Side-chain substitutions in a minibinder against a YbaK/EbsC family protein

The binder covers a broad surface of a YbaK/EbsC family protein from a Candidatus Jordarchaeia archaeon. This surface comprises a short helix and the loop before it, an exposed methionine, and a lysine-rich stretch beside a phenylalanine. The 91-residue binder meets it with two helices and the loops at either end of its chain. All structures and binding effects described here are computed, and none comes from experiment.

Target sequence: MSGVKRIKKILENQNIPAEIIELNVKTATSEQAAVALGISTSQIAKSLLLVNESMKPFLVIAPGDKKVDKKRLAEITSSKKVNFADAKLIEEFTGFPMGGVPPFGHINELTTFIDQGLLKHEKVYASGGSDNSLMVIDPKVLIKVTKGRVVDVCI

Starting binder: DDDDVDEDDTEFDRAVKIILKRQFRIVERRLIALNIRLIELQADKNADSAIISEVEKKIDYLSKIQYAIMDKAAEYNLEYGPYGFGVSNVQ

Predicted structure:
Amino acid sequence: MSGVKRIKKILENQNIPAEIIELNVKTATSEQAAVALGISTSQIAKSLLLVNESMKPFLVIAPGDKKVDKKRLAEITSSKKVNFADAKLIEEFTGFPMGGVPPFGHINELTTFIDQGLLKHEKVYASGGSDNSLMVIDPKVLIKVTKGRVVDVCI
Amino acid sequence: DDDDVDEDDTEFDRAVKIILKRQFRIVERRLIALNIRLIELQADKNADSAIISEVEKKIDYLSKIQYAIMDKAAEYNLEYGPYGFGVSNVQ
């Protein structure tokens, strides 16, 4: 089952108020997505997978105009350090390719942090499960679905 | 910008990080330009399908390069994205 079809099924089965937009261009980065839609990168909710020294994964859902503060994330997770996962690890942990990781619907349950900066928007745009699809969702709904912890984790 | 510095970085690591940030920016800007071109062509009812196919092939090629850069950036613990790769004056 394609990643987009899997996400659409989850949205339907769980009655999640979100929309999938399929695009004719690739949107692997926040800037690519923002330009394609004519919106600010601050409205992009990027999914960033990091791993600590014990290979424990953490998902950070962050505004597209900010960067994850790795030292802050290490503090929050009681880790010595955290590193961005490579393409292989991203696919292994999430079941989605790099550039197409949605904020939920992964093959494994992931400890999820949501940066508080996303809450200033009524809607945010995350990956829809591919590098040419987006999910439009209220950040309050996103927090509920992911069971994510809202943190100040971006710079 | 202090967020990209790792305390274990060698001089070589710093040089590689600079190169990766630059290459990412170049490839991303080219992909954005091609995406805009493709959107314009697909909106044009008179557009030549061969030209559309040629632009699509360029996007596919550069996307593979972009993913290789992003994957290598993870090895150097760099965040890929507009602000993770040192994008400065984007306005």

Each step alters the baseline, meaning the best design so far, and is judged against it. Substitutions are discarded unless described as kept. Where several arrive together, their individual effects can only be inferred.

1. The substitutions are E28→R and I32→V in helix 1, S63→A in helix 2, and Y83→F in the C-terminal loop. Binder E28 hydrogen-bonds to target T29 and lies against E31, while binder I32 rests on target E31, Q32 and V35. Binder S63 touches target K26, and Y83 grazes target K67. The resulting binder should bind far less avidly than the baseline. It docks differently, with R28 pairing with target D86, V32 meeting target F93, A63 meeting target S54, and F83 lying among target V51, M55 and N83. Reversing a charge and trimming a nonpolar side chain may loosen helix 1 from its original site.

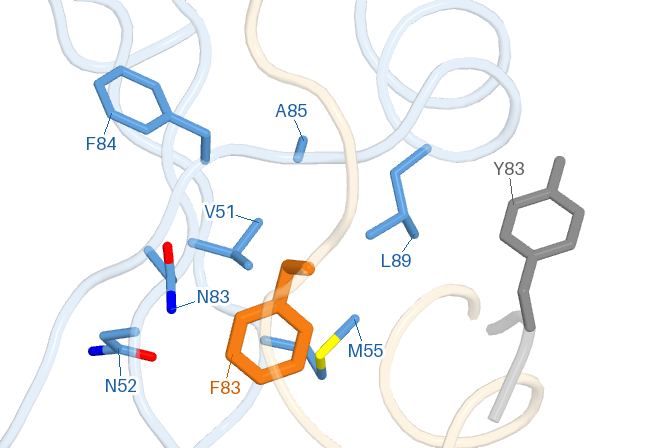
Y83→F near target V51, M55 and N83, with the old binder laid onto the new pose, the old side chain in gray, the new one in orange and target residues in blue. Each close-up shows one of several predicted models, with close polar atoms joined by dashes; a bond that most other predictions lack is treated as absent in the text.

2. L38→V in helix 1 accompanies N77→Y in the C-terminal loop. Binder L38 sits against target V25, and N77 hydrogen-bonds to target K70, N83 and the backbone of V82 and F84. The predicted interaction with the target suffers greatly. V38 scarcely reaches the target valine, and Y77 only leans on target N83. An aromatic ring probably cannot replace a compact amide that both donates and accepts hydrogen bonds at close range.

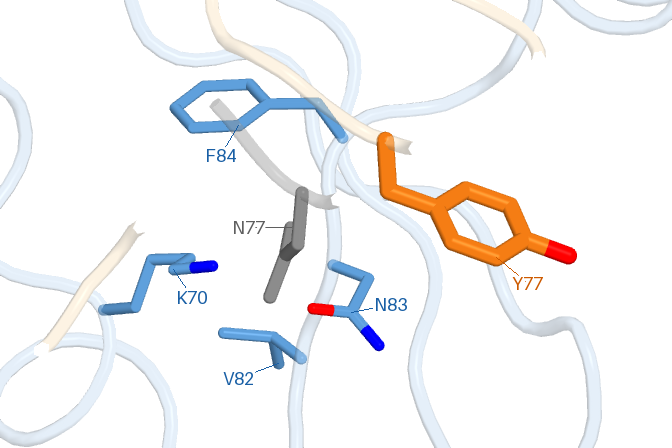
N77→Y beside target K70, V82, N83 and F84.

3. M70→Q changes a helix 2 residue lying on target M98, and Y83→V changes the loop tyrosine that brushes target K67. Their expected effect is to weaken binding. Binder Q70 still touches target M98, V83 has no stable partner, and binder D6 gains a salt bridge to target K70. The contacts explain little, although a polar amide may be a poorer neighbour for methionine than another methionine is.

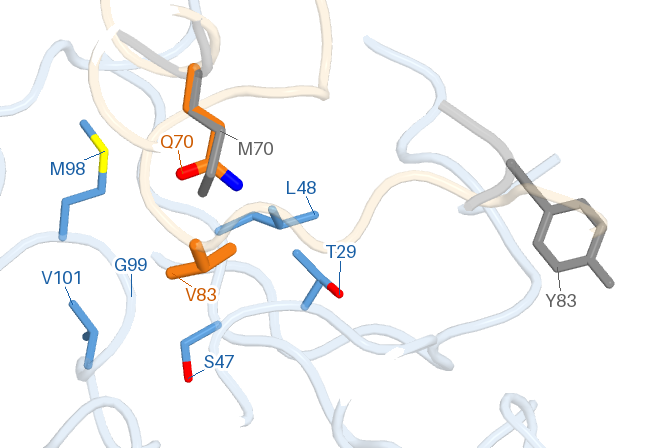
Y83→V and M70→Q with target T29, L48, M98 and G99, the old binder laid onto the new pose.

4. This step combines I32→L, Y67→V, D71→W and Y83→N. In helix 2, binder Y67 contacts target A28 and M98 and hydrogen-bonds to D131, while binder D71 bonds to the backbone of target A87, close to the like-charged D86. Binder I32 rests on the target's short helix, and Y83 is peripheral. With these changes, predicted binding weakens sharply. The variant cannot be placed reliably, so its contacts are unknown. Losing the tyrosine's reach at 67 and adding a bulky indole at 71 are both plausible causes.

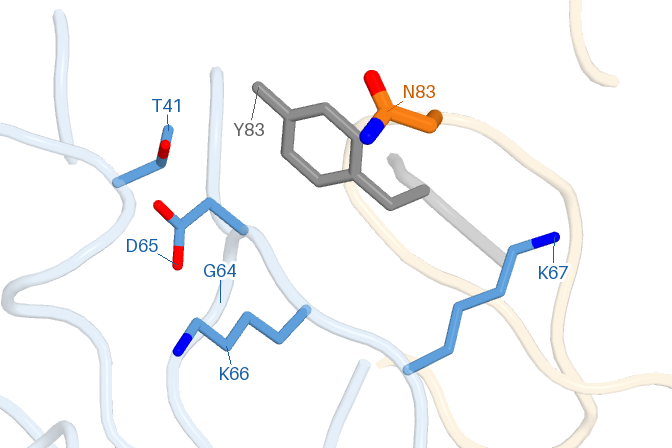
Y83→N with target G64, D65, K66 and K67.

5. D3→P and D8→E, in the N-terminal loop, join E28→N and N77→Y. Binder D3 pairs with target K67 and touches I155, D8 has no regular partner, E28 bonds to target T29, and N77 bonds along target V82 to F84. Computed binding falls far behind that of the baseline. Several new contacts look reasonable: P3 lies on target K67 and I155, E8 pairs with target K81, and N28 bonds to target T29 and Q32. However, Y77 loses the asparagine's hydrogen bonds, as in step 2, which makes it the leading suspect.

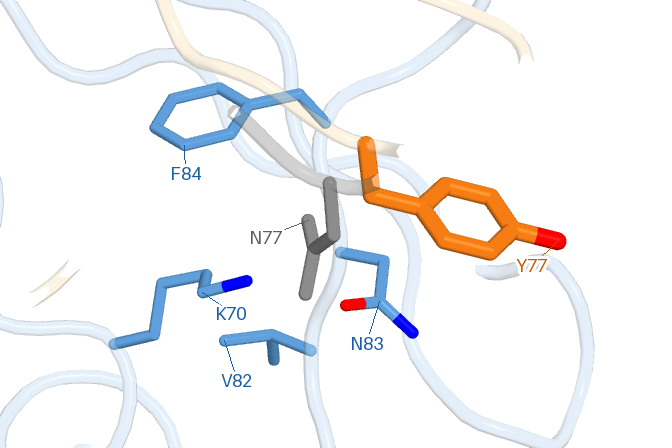
N77→Y with target K70 and V82 to F84.

6. The substitutions are Y67→H, D71→L, N77→R and L78→M. Binder Y67 spans target A28, M98 and D131, D71 and N77 bond to the target backbone, and L78 skims target F84. Modelled binding comes out much weaker than for the baseline. In a shifted pose, H67 loses stable contact, L71 meets target M98, and M78 remains marginal. R77 keeps a bond to the target F84 backbone and pairs with D86, but this apparently cannot make up for the bonds lost at 67, 71 and 77.

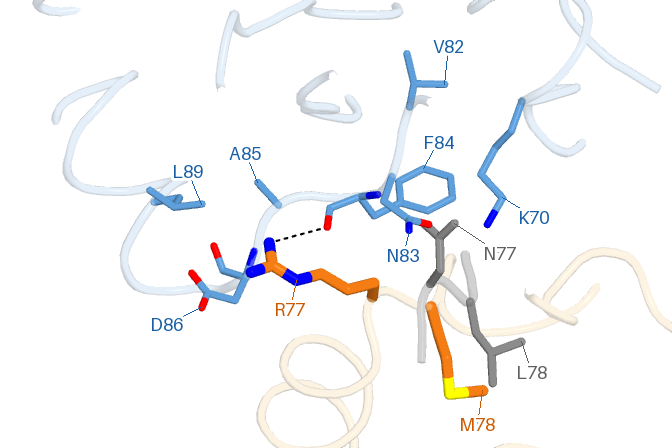
N77→R and L78→M with target K70, N83, F84 and D86.

7. I39→F replaces a helix 1 contact with target V25, and L78→V shortens a residue at the edge of target F84. This binder should bind less avidly than the baseline. F39 reaches target A36 as well as V25, V78 remains marginal, and the pose moves. The larger ring may displace the helix, though the contacts give no clear explanation.

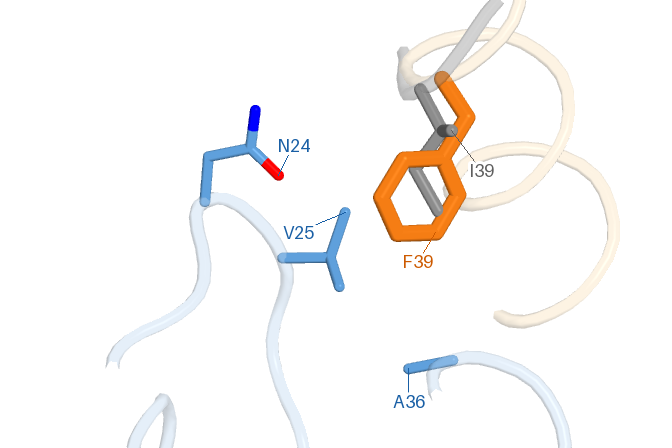
I39→F with target N24, V25 and A36.

8. D3→E, L31→M, I36→L and L78→R are made together. Binder D3 pairs with target K67 and I36 rests on target V35, while L31 and L78 only graze target Q32 and F84, respectively. The computed interaction suffers badly. The binder adopts another pose, in which E3 and R78 have no lasting contacts, M31 meets target K26, and L36 stays on target V35. The rearrangement is hard to trace to any one substitution.

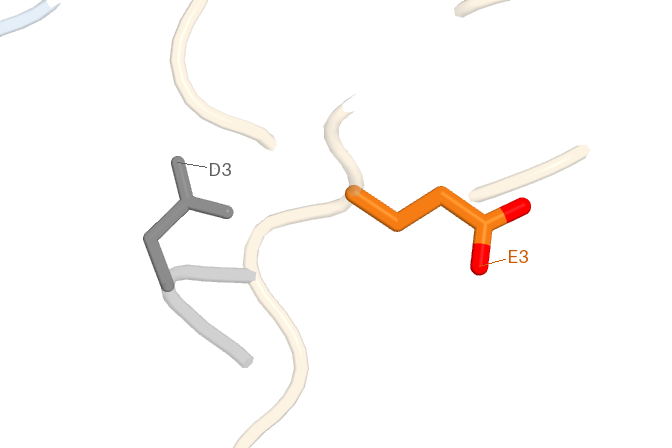
D3→E, with the old binder laid onto the new pose and no target residue near enough to draw.

9. L38→I is combined with N77→R, Y80→M and P82→K. Binder L38 contacts target V25, N77 bonds along target V82 to F84, Y80 lies on target M98, and P82 has no fixed partner. The predicted effect is to weaken binding greatly. The pose shifts, I38 hardly reaches target V25, R77 merely touches target N83, and M80 disengages, while K82 meets target K67. Like valine in step 2, isoleucine at 38 branches close to the backbone and seems to lack leucine's reach.

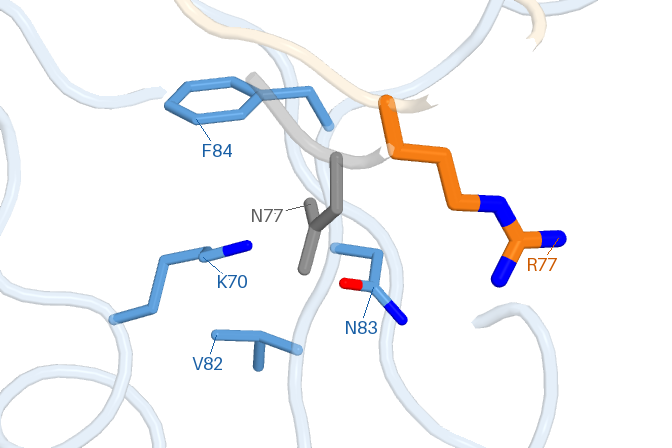
N77→R beside target K70, V82, N83 and F84.

10. N35→S in helix 1 accompanies E79→Y in the C-terminal loop. Binder N35 touches target V25 and bonds to the K26 backbone. Binder E79 forms a salt bridge with target K46, bonds to the V68 backbone, and lies against L48, K67 and F84. With this pair, modelled binding weakens greatly. The pose shifts, leaving S35 only target V25 and Y79 only target F84. Serine is probably too short for the backbone bond, and tyrosine lacks the charge that complements the lysine.

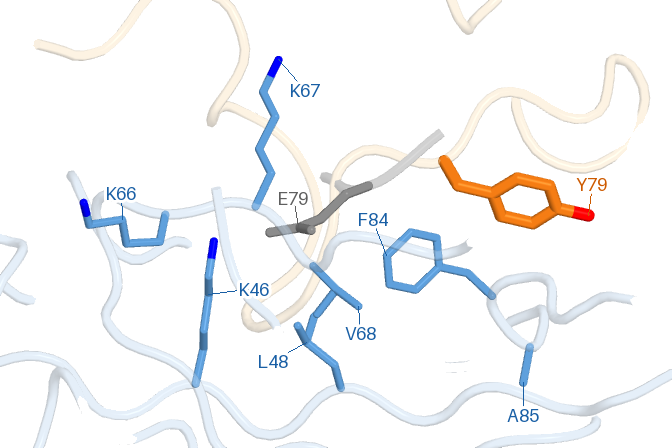
E79→Y with target K46, L48, K67, V68 and F84.

11. S63→H enlarges a residue touching target K26, and Y83→F removes the hydroxyl from a ring just reaching target K67. Predicted binding trails that of the baseline. H63 stays on target K26, F83 now meets target K46, and binder E28 loses contact with target E31. These differences do not clearly account for the decline.

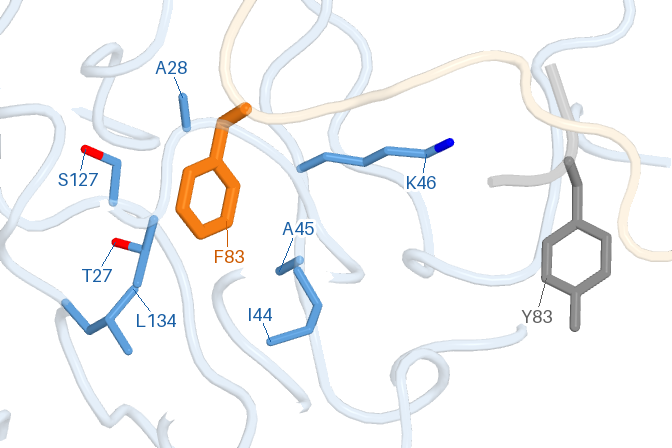
Y83→F with target A28, I44, A45 and K46, the old binder laid onto the new pose.

12. The substitutions are E28→I, D71→M, E79→Q and Y83→F. The binder's three acids engage target T29, A87 and K46, respectively, and Y83 is peripheral. Binding is computed to come out far weaker than for the baseline. I28 and M71 lose their hydrogen bonds, F83 has no stable partner, and helix 1 lets go of target V25 at positions 38 and 39. Q79 keeps the bond to the target V68 backbone but not the salt bridge. Because glutamine nearly matches glutamate in shape, this suggests that charge matters at 79, although the other changes may contribute.

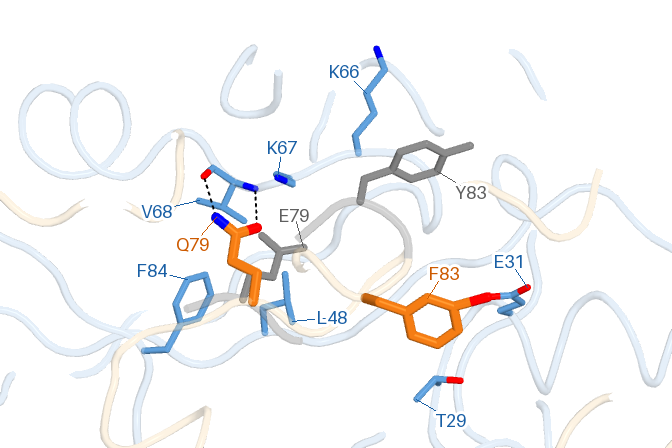
E79→Q and Y83→F with target T29, E31, K67, V68 and F84.

13. N35→E, S63→E, Y67→I and G84→P are introduced. Binder N35 and S63 both meet target K26, Y67 bridges target M98 and D131, and G84 brushes target K67. This binder should bind much less avidly than the baseline. In a shifted pose E63 pairs with target K26, but E35 loses the backbone bond, I67 disengages, and P84 only skims target A28 and G99. The new salt bridge seems a poor exchange for the tyrosine's packing and the lost hydrogen bonds.

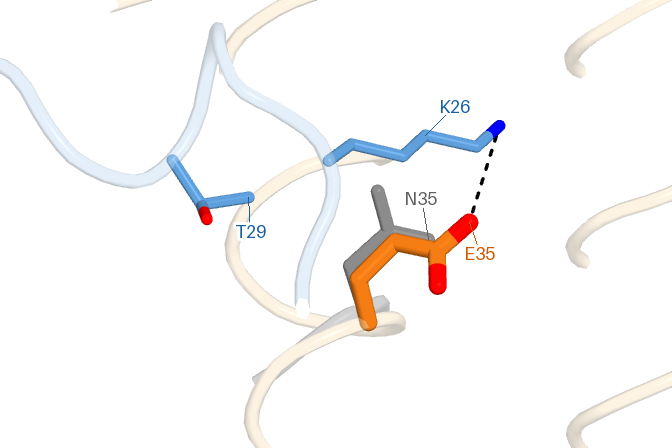
N35→E with target K26 and T29, the old binder laid onto the new pose.

14. E28→D shortens the acid that bonds to target T29, and F85→D replaces a loop residue with no regular target contact. The predicted interaction benefits, and both substitutions are kept in a new baseline. The pose shifts, and D28 bonds to target T29 and Q32 despite the like-charged E31 nearby. D85 makes no stable contact, while binder P82 gains target D65 and binder Q42 loses its bond to target N24. The shorter acid may fit better, but N28 makes the same bonds in step 5, so these alone do not ensure a gain. Extra negative charge at 85 could also suit this lysine-rich surface.

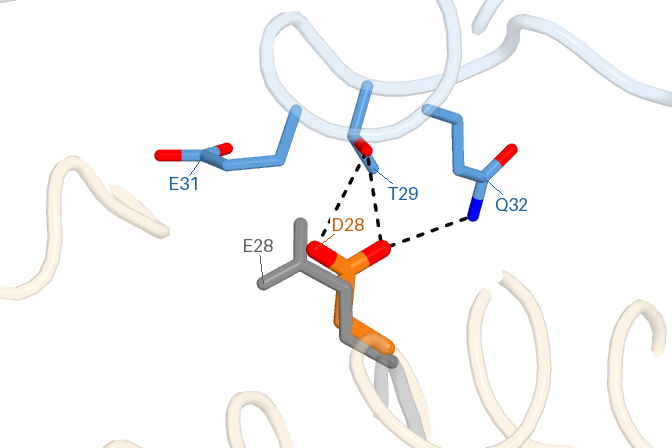
E28→D with target T29, E31 and Q32.

15. D28→M, I32→L, Q42→R and E79→K follow. Binder D28 bonds to target T29 and Q32, I32 rests on the same target helix, Q42 grazes target N24, and E79 pairs with target K46. Their expected effect is to weaken binding severely. No dependable pose emerges. Methionine cannot reproduce the aspartate's bonds, and lysine at 79 would face target lysines. I32→L also occurs in step 4, the other variant without a reliable pose, but is never tested alone.

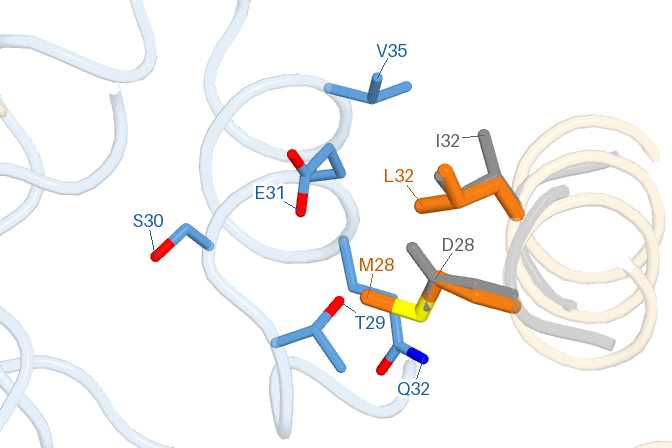
D28→M and I32→L with target T29, E31, Q32 and V35, the variant laid onto the earlier design's pose.

16. The substitutions are N35→G, L38→I, Y67→F and N77→S. Binder N35 and L38 hold the target loop at V25, Y67 contacts target A28, M98, G99 and D131, and N77 bonds to target K70 and V82 to F84. With these changes, predicted binding weakens greatly. The pose shifts, G35 and I38 scarcely touch the target, and F67 retains only target M98, having no hydroxyl to offer D131. S77 preserves much of the asparagine's bonding, though not to target V82, so the losses elsewhere may weigh more.

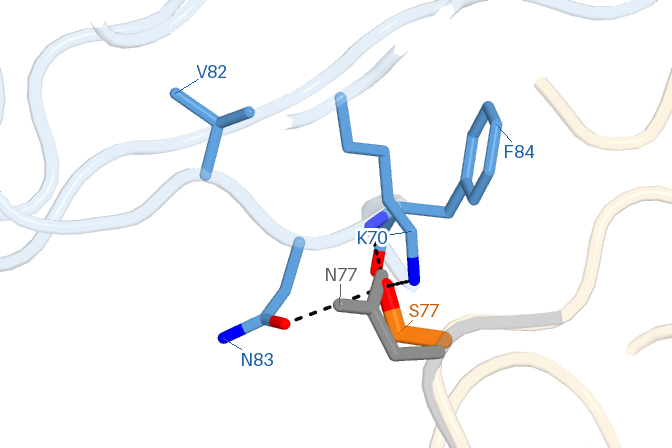
N77→S with target K70, V82, N83 and F84.

17. D3→P, A33→V, Q42→T and Y83→A are combined. Binder D3 pairs with target K67, A33 has no stable target contact, Q42 grazes target N24, and Y83 now lies on target E31. Computed binding surpasses that of the baseline, and all four substitutions are kept. P3 rests on target K67 and I155, T42 restores a hydrogen bond to target N24, V33 stays clear, and A83 only brushes target D65 and K67. Binder E7 gains a salt bridge to target K71, and binder E79 a backbone bond to target K67. Proline may steady the N-terminal loop and alanine may give the C-terminal loop room. D3→P also appears in step 5, where the loss of N77 may mask any benefit.

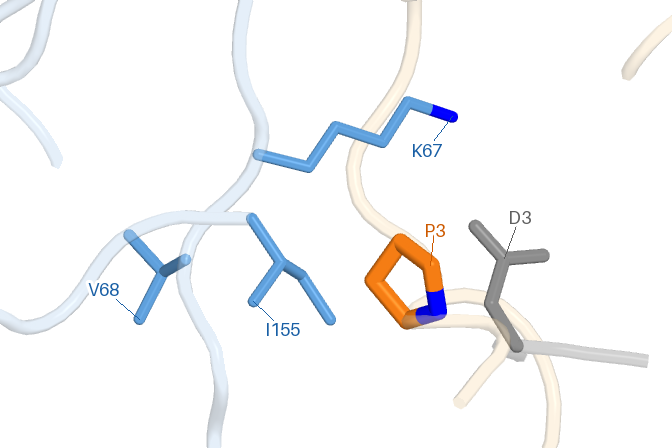
D3→P with target K67, V68 and I155.

The design from step 17 is the best overall. It carries D3→P, E28→D, A33→V, Q42→T, Y83→A and F85→D, has a confidently modelled interface, and is predicted to bind far better than the starting binder.

Final binder: DDPDVDEDDTEFDRAVKIILKRQFRIVDRRLIVLNIRLIELTADKNADSAIISEVEKKIDYLSKIQYAIMDKAAEYNLEYGPAGDGVSNVQ

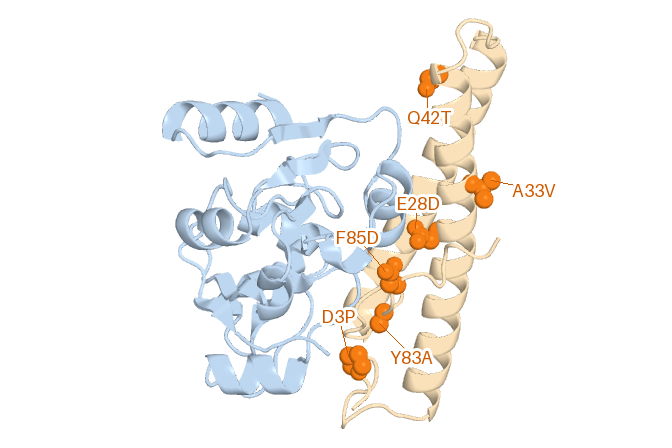
The final complex, with the target in pale blue, the binder in pale orange, and side chains that differ from the start as orange spheres.

Along helix 1, the predictions favor short polar side chains at both ends of a nonpolar face. Binder D28 bonds to target T29 and Q32, and T42 to target N24. Between them, I32 and I36 cover target V35, L38 and I39 cover target V25, and N35 bonds to the target K26 backbone. In helix 2, they favor tyrosine at 67 to reach both target M98 and D131, methionine at 70 against M98, and aspartate at 71 for the target A87 backbone.

In the loops, the predictions favor asparagine at 77 for the backbone of target V82 and F84, and glutamate at 79 for target K46. Beside binder P3, the acids D4, D6, E7 and D8 pair with target K67, K70, K71 and K81, respectively. The changes to avoid, judged only from combined substitutions, are large side chains at 77, loss of the negative charge at 79, replacement of Y67 or N35, and shorter reach at 38. Even conservative exchanges at 32 call for caution.